Antibody Fv design against UPF0235 protein DSZ28_01075

The target was UPF0235 protein DSZ28_01075, from Gammaproteobacteria.

Target sequence: MTSLRIKVVPGASRSEIAGWLNDRLKVRVAAVPENGKANRAVEDLLSKALGISSRQVHITAGTQSPRKTVEIEGLSLLDIKNQLGANNT

Starting Fv, numbered sequentially along each chain: VH: EVQLVQSGAEVKKPGDSLKISCKGSGYGSRKILIGWVRQKPGKGLEWMGIIAIGISHARYSPSSLGQVSISVDKSISTAYLQWSSLKASDTAMYYCARYTIRYSRYYYTLVLEYWGQGTLVTVSS VL: QSVLTQPPSVSAAPGQKVTISCSGSNSNIDDLVISWYQQLPETAPKLLIYEYNKRPSGIPDRFSGSKSGTSATLGITGLQTGDEADYYCGTDDDKDNETVFGTGTKVTVL

Backbone model:
């Protein structure tokens, strides 16, 4: 299990992986009204961008906060950074 | 512009090994997801697996798991499909394709937007 | 495991309309985001429709898509001989991010 710190930026026109600020990944979502749906959207986006099952991606802290912790099974932090890039390029 | 170029057609015998390639051009990022799709003669499209080029992490369909290997050489943006021992039933057209993540209102969808030209593999005695 | 079922074939004369259905065997299609692929003879597949009803650049508006709680549908109006091809619906599953294709439909122009 790898802990990934993220910041969710709500109200985006589209969802995307928006790059890194230090060790925290910025994730833009087209916000839905319910926190449960927004959290599921974040997990879904990350699983697709990493090419892994959604069962491997879980928000474990900050469920009602823009600053969240995500547990990722089966990938190291280096793997995640290599796949998602160091910047939003 | 995204372009996927696959290796040439292969004629093989049962028991032979084989590695076919899919080179991406027009992209310089490690954010690429490549899928492999098989089409047996006269049959439909069958998804075989996906690989994230940036991390060399492959996932397989149930029918492909343990039967074929998907790999990548990140330095040349090339994905591979490999058999250790071909069977006659492996005779098929093999496509690589690049995924795009498309936003739907409520879900994200992986769509195979860019396709290679295909590699015909014929396995006969 | 979801299976996407399509009619094996449809046919019509030039200028007419055909429709192709895509239905799931185990769940409502409304839970899946459906794309459509065209495979012209002896060519690689091409993305034709994504997100049920959206066309990539270069796809003419005589290709259309829709959905209901039981199926997704591809429509082709003004049928031309160049539309004679195999058509596949496709989606990813809701858990494992695996691609699933439909059984395929051959369109014949009479």
């Amino acid at each position: 299990m790898t802990s990934l710190r993220i910041k969710v930026v709500p109200g985006a026109s589209r969802s995307e992986i928006a790059g890194w600020l230090n060790d925290r990944l910025k994730v833009r979502v087209a916000a839905v009204p319910e926190n449960g749906k927004a959290n599921r959207a974040v997990e879904d986006l990350l699983s697709k961008a990493l090419g892994i099952s959604s069962r491997q991606v879980h928000i474990t802290a900050g469920t009602q906060s823009p600053r969240k912790t995500v547990e990722i099974e089966g990938l190291s932090l280096l793997d995640i950074k290599n796949q998602l890039g160091a910047n939003n390029t | 512009e995204v372009q996927l170029v696959q290796s040439g057609a292969e004629v093989k015998k049962p028991g032979d090994s084989l590695k076919i390639s899919c080179k991406g051009s027009g992209y310089g990022s490690r954010k690429i997801l490549i899928g492999w799709v098989r089409q047996k003669p006269g049959k439909g499209l069958e998804w075989m697996g996906i690989i994230a080029i940036g991390i060399s992490h492959a996932r397989y369909s149930p029918s492909s798991l343990g039967q074929v290997s998907i790999s990548v050489d990140k330095s040349i943006s090339t994905a591979y499909l490999q058999w250790s021992s071909l069977k006659a039933s492996d005779t098929a057209m093999y496509y690589c394709a690049r995924y795009t993540i498309r936003y739907s209102r409520y879900y994200y969808t992986l769509v195979l937007e860019y396709w290679g030209q295909g590699t015909l593999v014929t396995v006969s005695s | 495991q979801s299976v996407l079922t399509q009619p094996p074939s449809v046919s019509a004369a030039p200028g007419q309309k055909v429709t192709i259905s895509c239905s799931g065997s185990n769940s409502n299609i409304d839970d899946l985001v459906i794309s459509w692929y065209q495979q012209l003879p002896e060519t690689a597949p091409k993305l034709l429709i994504y997100e049920y009803n959206k066309r990539p650049s270069g796809i003419p508006d005589r290709f259309s898509g829709s959905k209901s709680g039981t199926s997704a549908t591809l429509g082709i109006t003004g049928l031309q001989t160049g539309d004679e091809a195999d058509y596949y619906c496709g989606t990813d599953d809701d858990k494992d991010n695996e691609t699933v294709f439909g059984t395929g439909t051959k369109v014949t122009v009479l």

Every structure and outcome here came from computational prediction, and none was measured in an assay.

The first mutant was VH His57Phe + VL Lys95Leu. His57 had grazed target Gly51, Ile52 and Leu75, while Lys95 had hydrogen-bonded through its backbone to target Ser53 and Ser54 and packed against Arg55. Predicted affinity fell sharply, and the starting design was retained. No reliable complex emerged, so the loss could not be traced to either mutation.

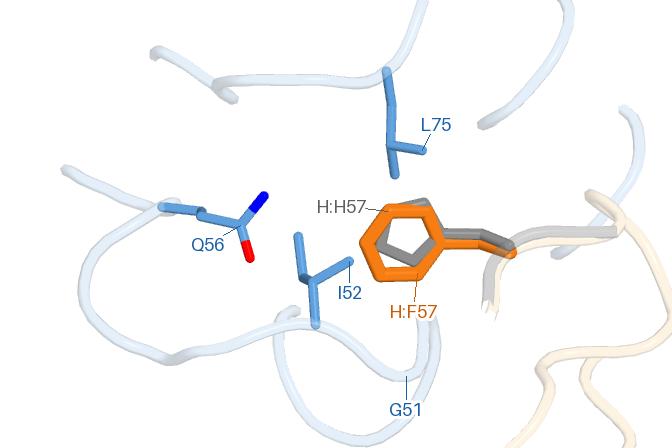
VH His57Phe, laid onto the earlier pose near target Gly51, Ile52 and Leu75, with the old side chain gray, the new one orange and target residues blue. Dashes in these pictures mark polar contacts in a single prediction; only those that persist from model to model count as bonds in the text.

VH His57Asn changed the same lightly engaged histidine on its own. Predicted binding was unchanged, and the mutation was left behind. Asn57 still brushed target Gly51 and Ile52, suggesting that the histidine ring contributed little.

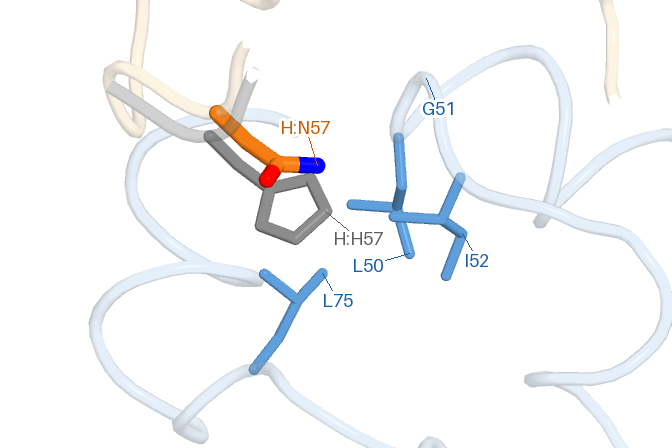
VH His57Asn beside target Gly51, Ile52 and Leu75.

Next came VH Lys31Ser + VH Tyr108Ile. Lys31, in CDR-H1, had contacted target Leu84 and Thr89. Tyr108, in CDR-H3, had lain against target Ser15, Ala41, Asp44, Leu45 and Lys48, hydrogen-bonding to Ser15, Asp44 and Lys48. This mutant was a better predicted binder and became the best design so far. Ser31 formed a backbone-to-backbone hydrogen bond with target Gln83, while Ile108 kept the packing on Ser15, Leu45 and Lys48 and the backbone bond to Lys48. The shorter residue at VH 31 may have let its loop settle against the target, although neither mutation was tested alone.

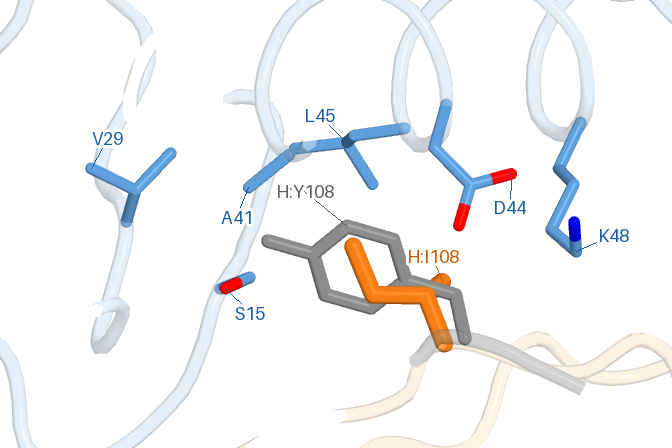
VH Tyr108Ile among target Ser15, Asp44, Leu45 and Lys48.

In VH Ile55Leu + VH Arg59Ser + VL Asp96Gly, the old isoleucine had packed on target Leu75, Asp79 and Gln83, and the arginine on Ile52. The aspartate had made a hydrogen bond to target Ser53 and a salt bridge with Arg55. Predicted binding was greatly reduced, and the mutant was discarded. Leu55 kept the same partners, but Ser59 and Gly96 hardly reached the target, and VL Asn97 lost its hydrogen bonds to target Ser47, Lys48 and Ile52. Shortening both side chains probably loosened the hold on this region.

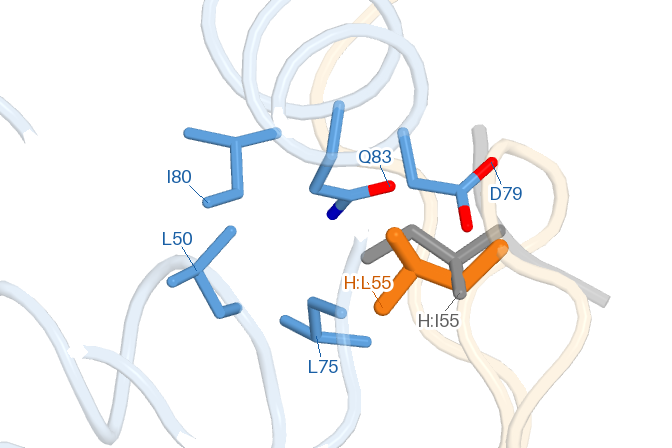
VH Ile55Leu near target Leu75, Asp79 and Gln83.

VH Ile108Trp + VL Asp94Ser + VL Asp96Ser replaced the isoleucine resting on target Ser15, Leu45 and Lys48, an aspartate grazing Ser54, and the aspartate paired with Arg55. Predicted affinity held roughly level, and nothing was carried forward. Trp108 packed on target Ser15, Ala41 and Leu45, and Ser94 gained a backbone hydrogen bond to Ser54. The salt bridge disappeared, so it was apparently either dispensable or compensated for.

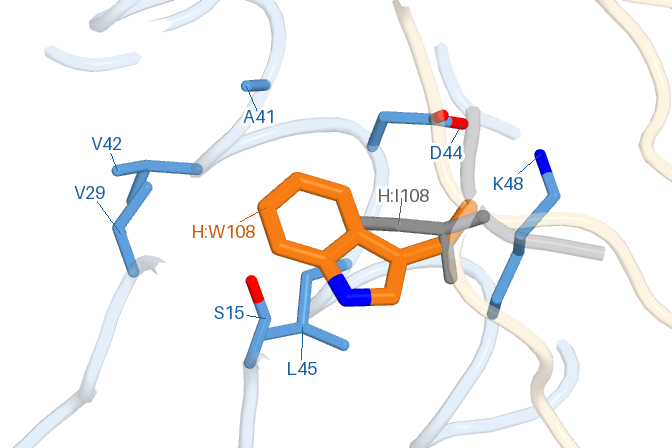
VH Ile108Trp among target Ser15, Ala41, Leu45 and Lys48.

VH Ile32Glu + VH Tyr103Trp altered a residue whose backbone bonded to target Gln83 and a ring lying against target Arg14. Predicted binding stayed about the same, and neither mutation was kept. Glu32 preserved the bond, which needs no particular side chain, and Trp103 extended the packing to target Ser13 without evident benefit.

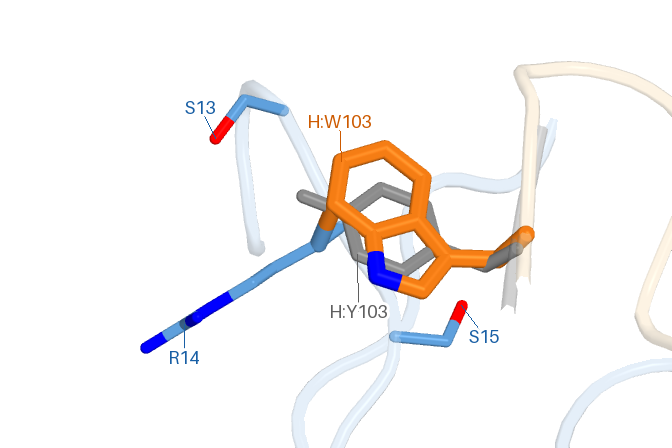
VH Tyr103Trp beside target Ser13, Arg14 and Ser15.

Another mutant combined VH Ile55Trp + VH Ile101Ala + VH Tyr103Phe. Ile55 had rested on target Leu75, Asp79 and Gln83, Ile101 on Ala49, and Tyr103 on Arg14. It was a far poorer predicted binder and was dropped. The model found no convincing pose, leaving crowding by tryptophan and lost packing at alanine as untested explanations.

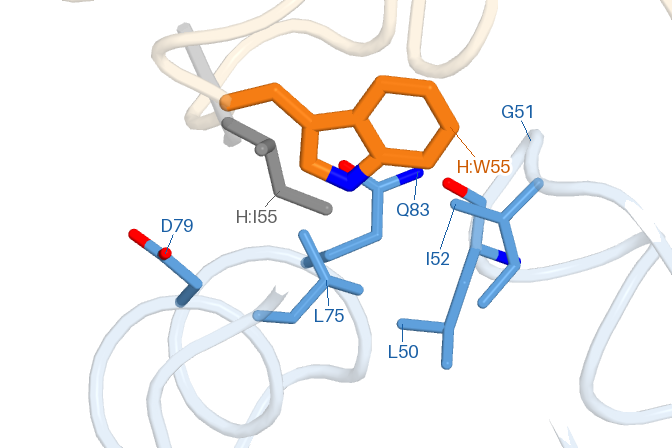
VH Ile55Trp, laid onto the earlier pose near target Leu75, Asp79 and Gln83.

VH Tyr103Ile + VH Leu110Ile + VL Asn97Ile involved the tyrosine on target Arg14, a leucine on Lys48, and an asparagine that hydrogen-bonded to Ser47, Lys48 and the Ile52 backbone. The combination was predicted to impair binding and was set aside. Ile103 lay against target Ser15 and Ile110 stayed on Lys48, while Ile97 made only packing contacts with Lys48, Gly51 and Ile52. Losing the amide's hydrogen bonds was a plausible cause.

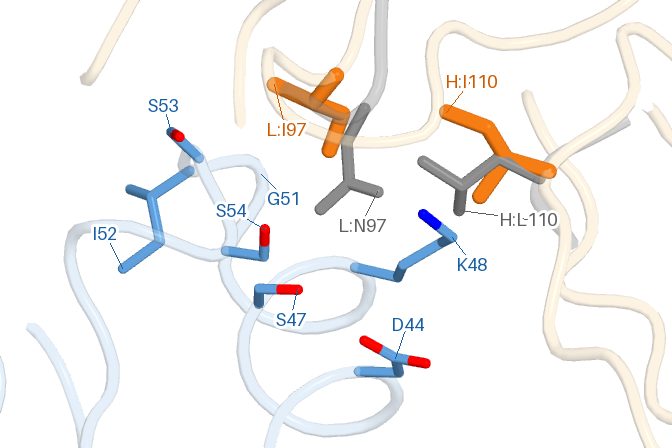
VL Asn97Ile and VH Leu110Ile near target Ser47, Lys48 and Ile52.

In VH Arg30Ile + VL Asp30Gly + VL Asp94Gly, the arginine had packed on target Leu84 and Thr89. VL Asp30 had no steady contact, and VL Asp94 only skimmed target Ser54. Predicted affinity rose, making this the best design so far. Ile30 packed on target Leu84, and neither glycine added a contact. A hydrophobic side chain may have suited that leucine better than a charged one, but removing the aspartates could also have contributed.

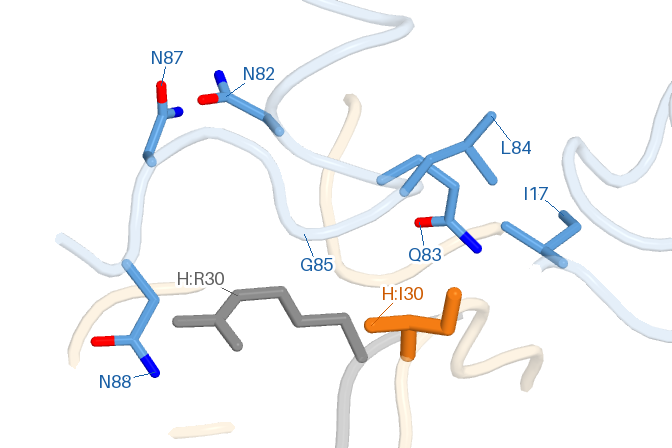
VH Arg30Ile beside target Gln83, Leu84 and Gly85.

VH Gly54Arg + VL Gly94Lys put long, basic side chains on a glycine backbone-bonded to target Gln83 and another grazing target Ser54. Predicted binding was essentially unchanged, so both glycines stayed. Arg54 packed on target Asn82 and Lys94 made a backbone bond to Ser54, but VH residues 32, 52 and 54 lost contacts with Gln83. The gains and losses may have cancelled.

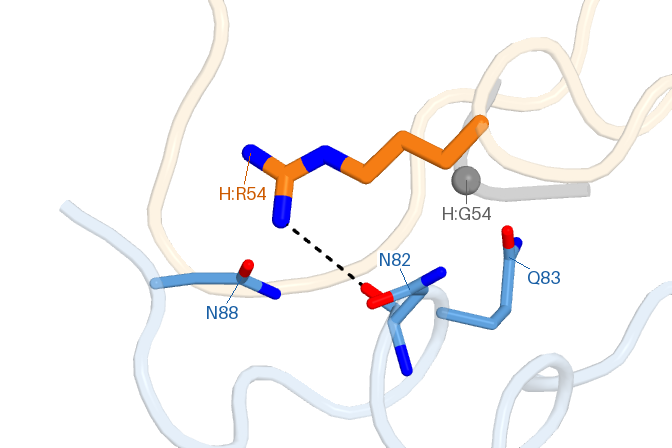
VH Gly54Arg near target Asn82 and Gln83.

VH Leu33Thr + VL Asn97Gln changed a leucine packed on target Gly51 and the asparagine bonded to Ser47, Lys48 and Ile52. The result was a poorer predicted binder, which was not retained. Gln97 kept those hydrogen bonds, but Thr33 touched the target only lightly, and VH Arg59 lost a bond to the Gly51 backbone. Weaker contact around Gly51 may have been responsible, whether through the shorter threonine or the longer glutamine.

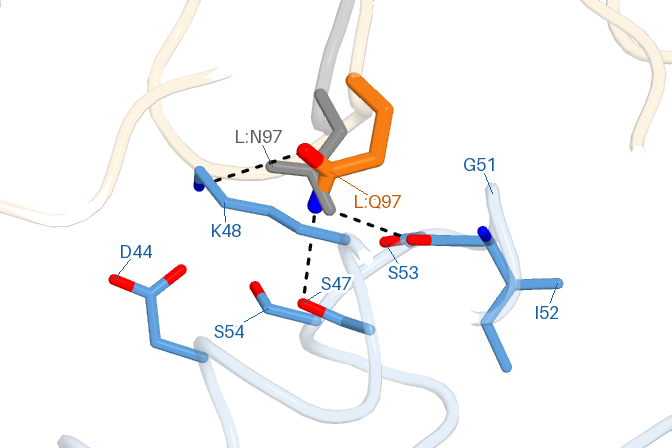
VL Asn97Gln near target Ser47, Lys48, Gly51 and Ile52.

VH Ile101Leu + VL Asn97Ile paired a change at the same hydrogen-bonding asparagine with one at an isoleucine lying on target Lys48 and Ala49. Predicted affinity fell, and the mutant was rejected. Leu101 kept the same partners, whereas Ile97 lost the hydrogen bonds and VH Arg59 again lost its bond to target Gly51. This pointed toward VL 97, though no mutant isolated it.

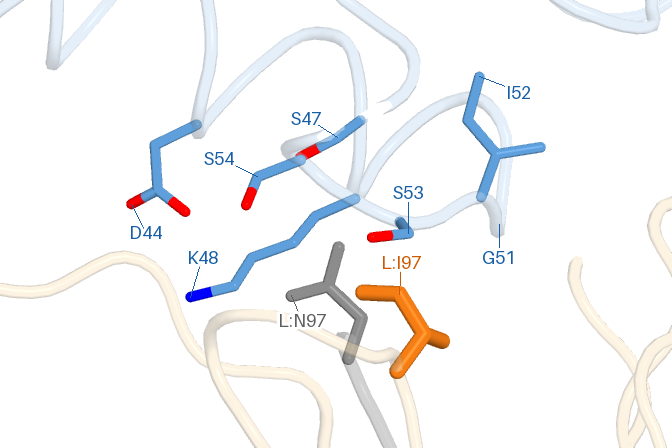
VL Asn97Ile near target Ser47, Lys48, Gly51 and Ile52.

VH Ile55Glu + VH Arg105Phe + VL Lys95Gln followed. Ile55 had sat on target Leu75, Asp79 and Gln83, and Arg105 had brushed Ala30 and Ala31. Lys95 had made backbone bonds to target Ser53 and Ser54, close to the like-charged Arg55. Predicted binding was severely reduced, and the mutant was abandoned. With no dependable pose, repulsion between Glu55 and target Asp79 remained only a possibility.

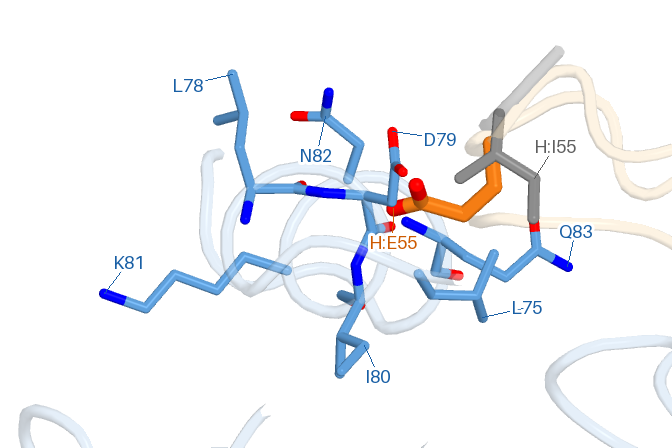
VH Ile55Glu, laid onto the earlier pose near target Leu75, Asp79 and Gln83.

VH Ser31Arg + VH Ile50Pro + VL Asp96Ile replaced the serine backbone-bonded to target Gln83, an isoleucine grazing Gly51, and the aspartate engaging Ser53 and Arg55. These mutations were predicted to impair binding greatly and were not kept. Arg31 gained contacts with target Ile17 and Leu84, Pro50 still grazed Gly51, and Ile96 merely packed on Arg55. Since an earlier mutant had tolerated losing the salt bridge, that loss alone seemed an incomplete explanation. Proline may have strained the strand leading into CDR-H2.

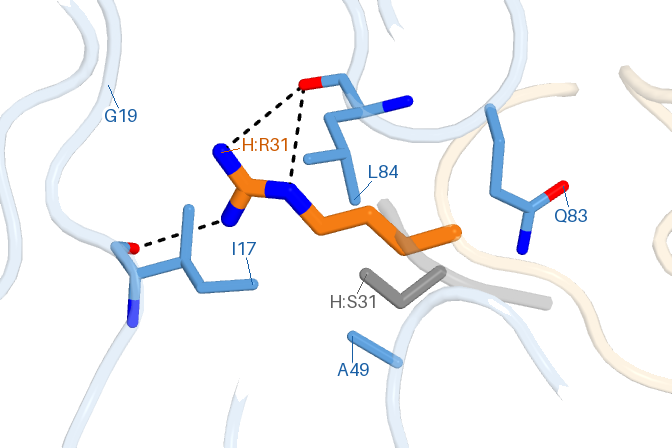
VH Ser31Arg near target Ile17, Gln83 and Leu84.

VH Ile55Ser changed only the isoleucine packed on target Leu75, Asp79 and Gln83. Predicted binding was improved, and this became the best design so far. Ser55 packed on Asp79 alone, and VL Lys95 no longer sat close to target Arg55. A small polar residue probably fitted better beside the carboxylate. That would agree with the leucine, tryptophan and glutamate mutants, although each of those carried other mutations.

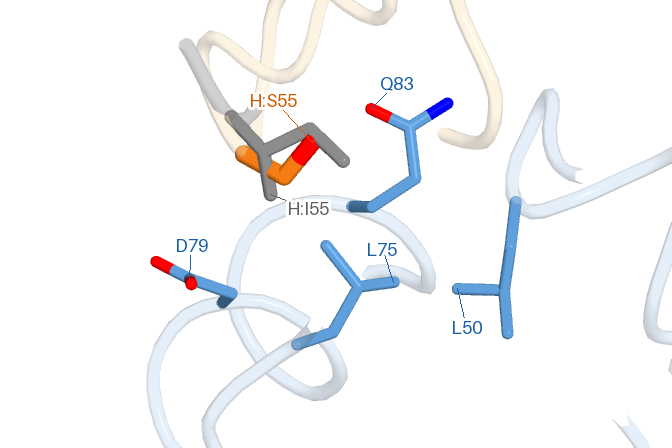
VH Ile55Ser near target Leu75, Asp79 and Gln83.

This design was the best overall and a far better predicted binder than the start. It carried VH Arg30Ile + Lys31Ser + Ile55Ser + Tyr108Ile and VL Asp30Gly + Asp94Gly.

Final sequence: VH: EVQLVQSGAEVKKPGDSLKISCKGSGYGSISILIGWVRQKPGKGLEWMGIIAIGSSHARYSPSSLGQVSISVDKSISTAYLQWSSLKASDTAMYYCARYTIRYSRYYITLVLEYWGQGTLVTVSS VL: QSVLTQPPSVSAAPGQKVTISCSGSNSNIGDLVISWYQQLPETAPKLLIYEYNKRPSGIPDRFSGSKSGTSATLGITGLQTGDEADYYCGTDDGKDNETVFGTGTKVTVL

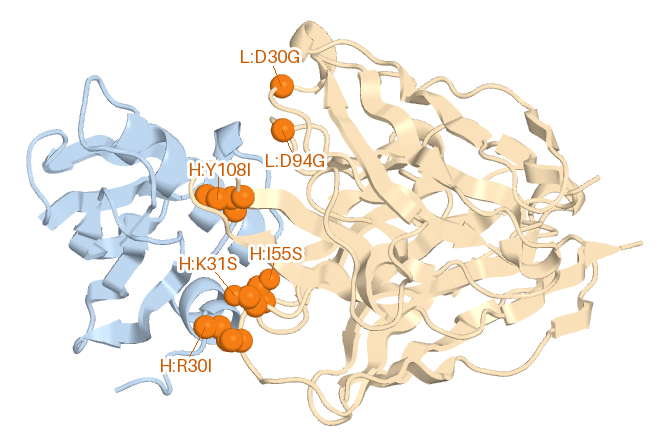
The whole final complex, with the target pale blue, the binder pale orange and side chains differing from the start as orange spheres.

Against this target, the predictions favored hydrophobic side chains at VH 101, 108 and 110, covering target Leu45, Lys48 and Ala49. They favored leucine at VH 33 and arginine at VH 59 against target Gly51 to Ser53. In CDR-L3, they favored keeping VL Asn97 for its hydrogen bonds to target Ser47, Lys48 and Ile52, along with the VL Lys95 backbone bonds to Ser53 and Ser54 and, less firmly, VL Asp96 opposite Arg55.

Around target Asp79 to Leu84, the predictions favored a hydrophobic residue at VH 30, small residues at VH 31 and 55, and backbone hydrogen bonds from VH 31, 32 and 54 to Gln83. They argued against bulk or negative charge at VH 55, proline at VH 50, replacing VL Asn97 or Lys95, and shortening VH Arg59 and VL Asp96 together. The preference for serine at VH 55 was the best supported, because the others came from mutations made in combination.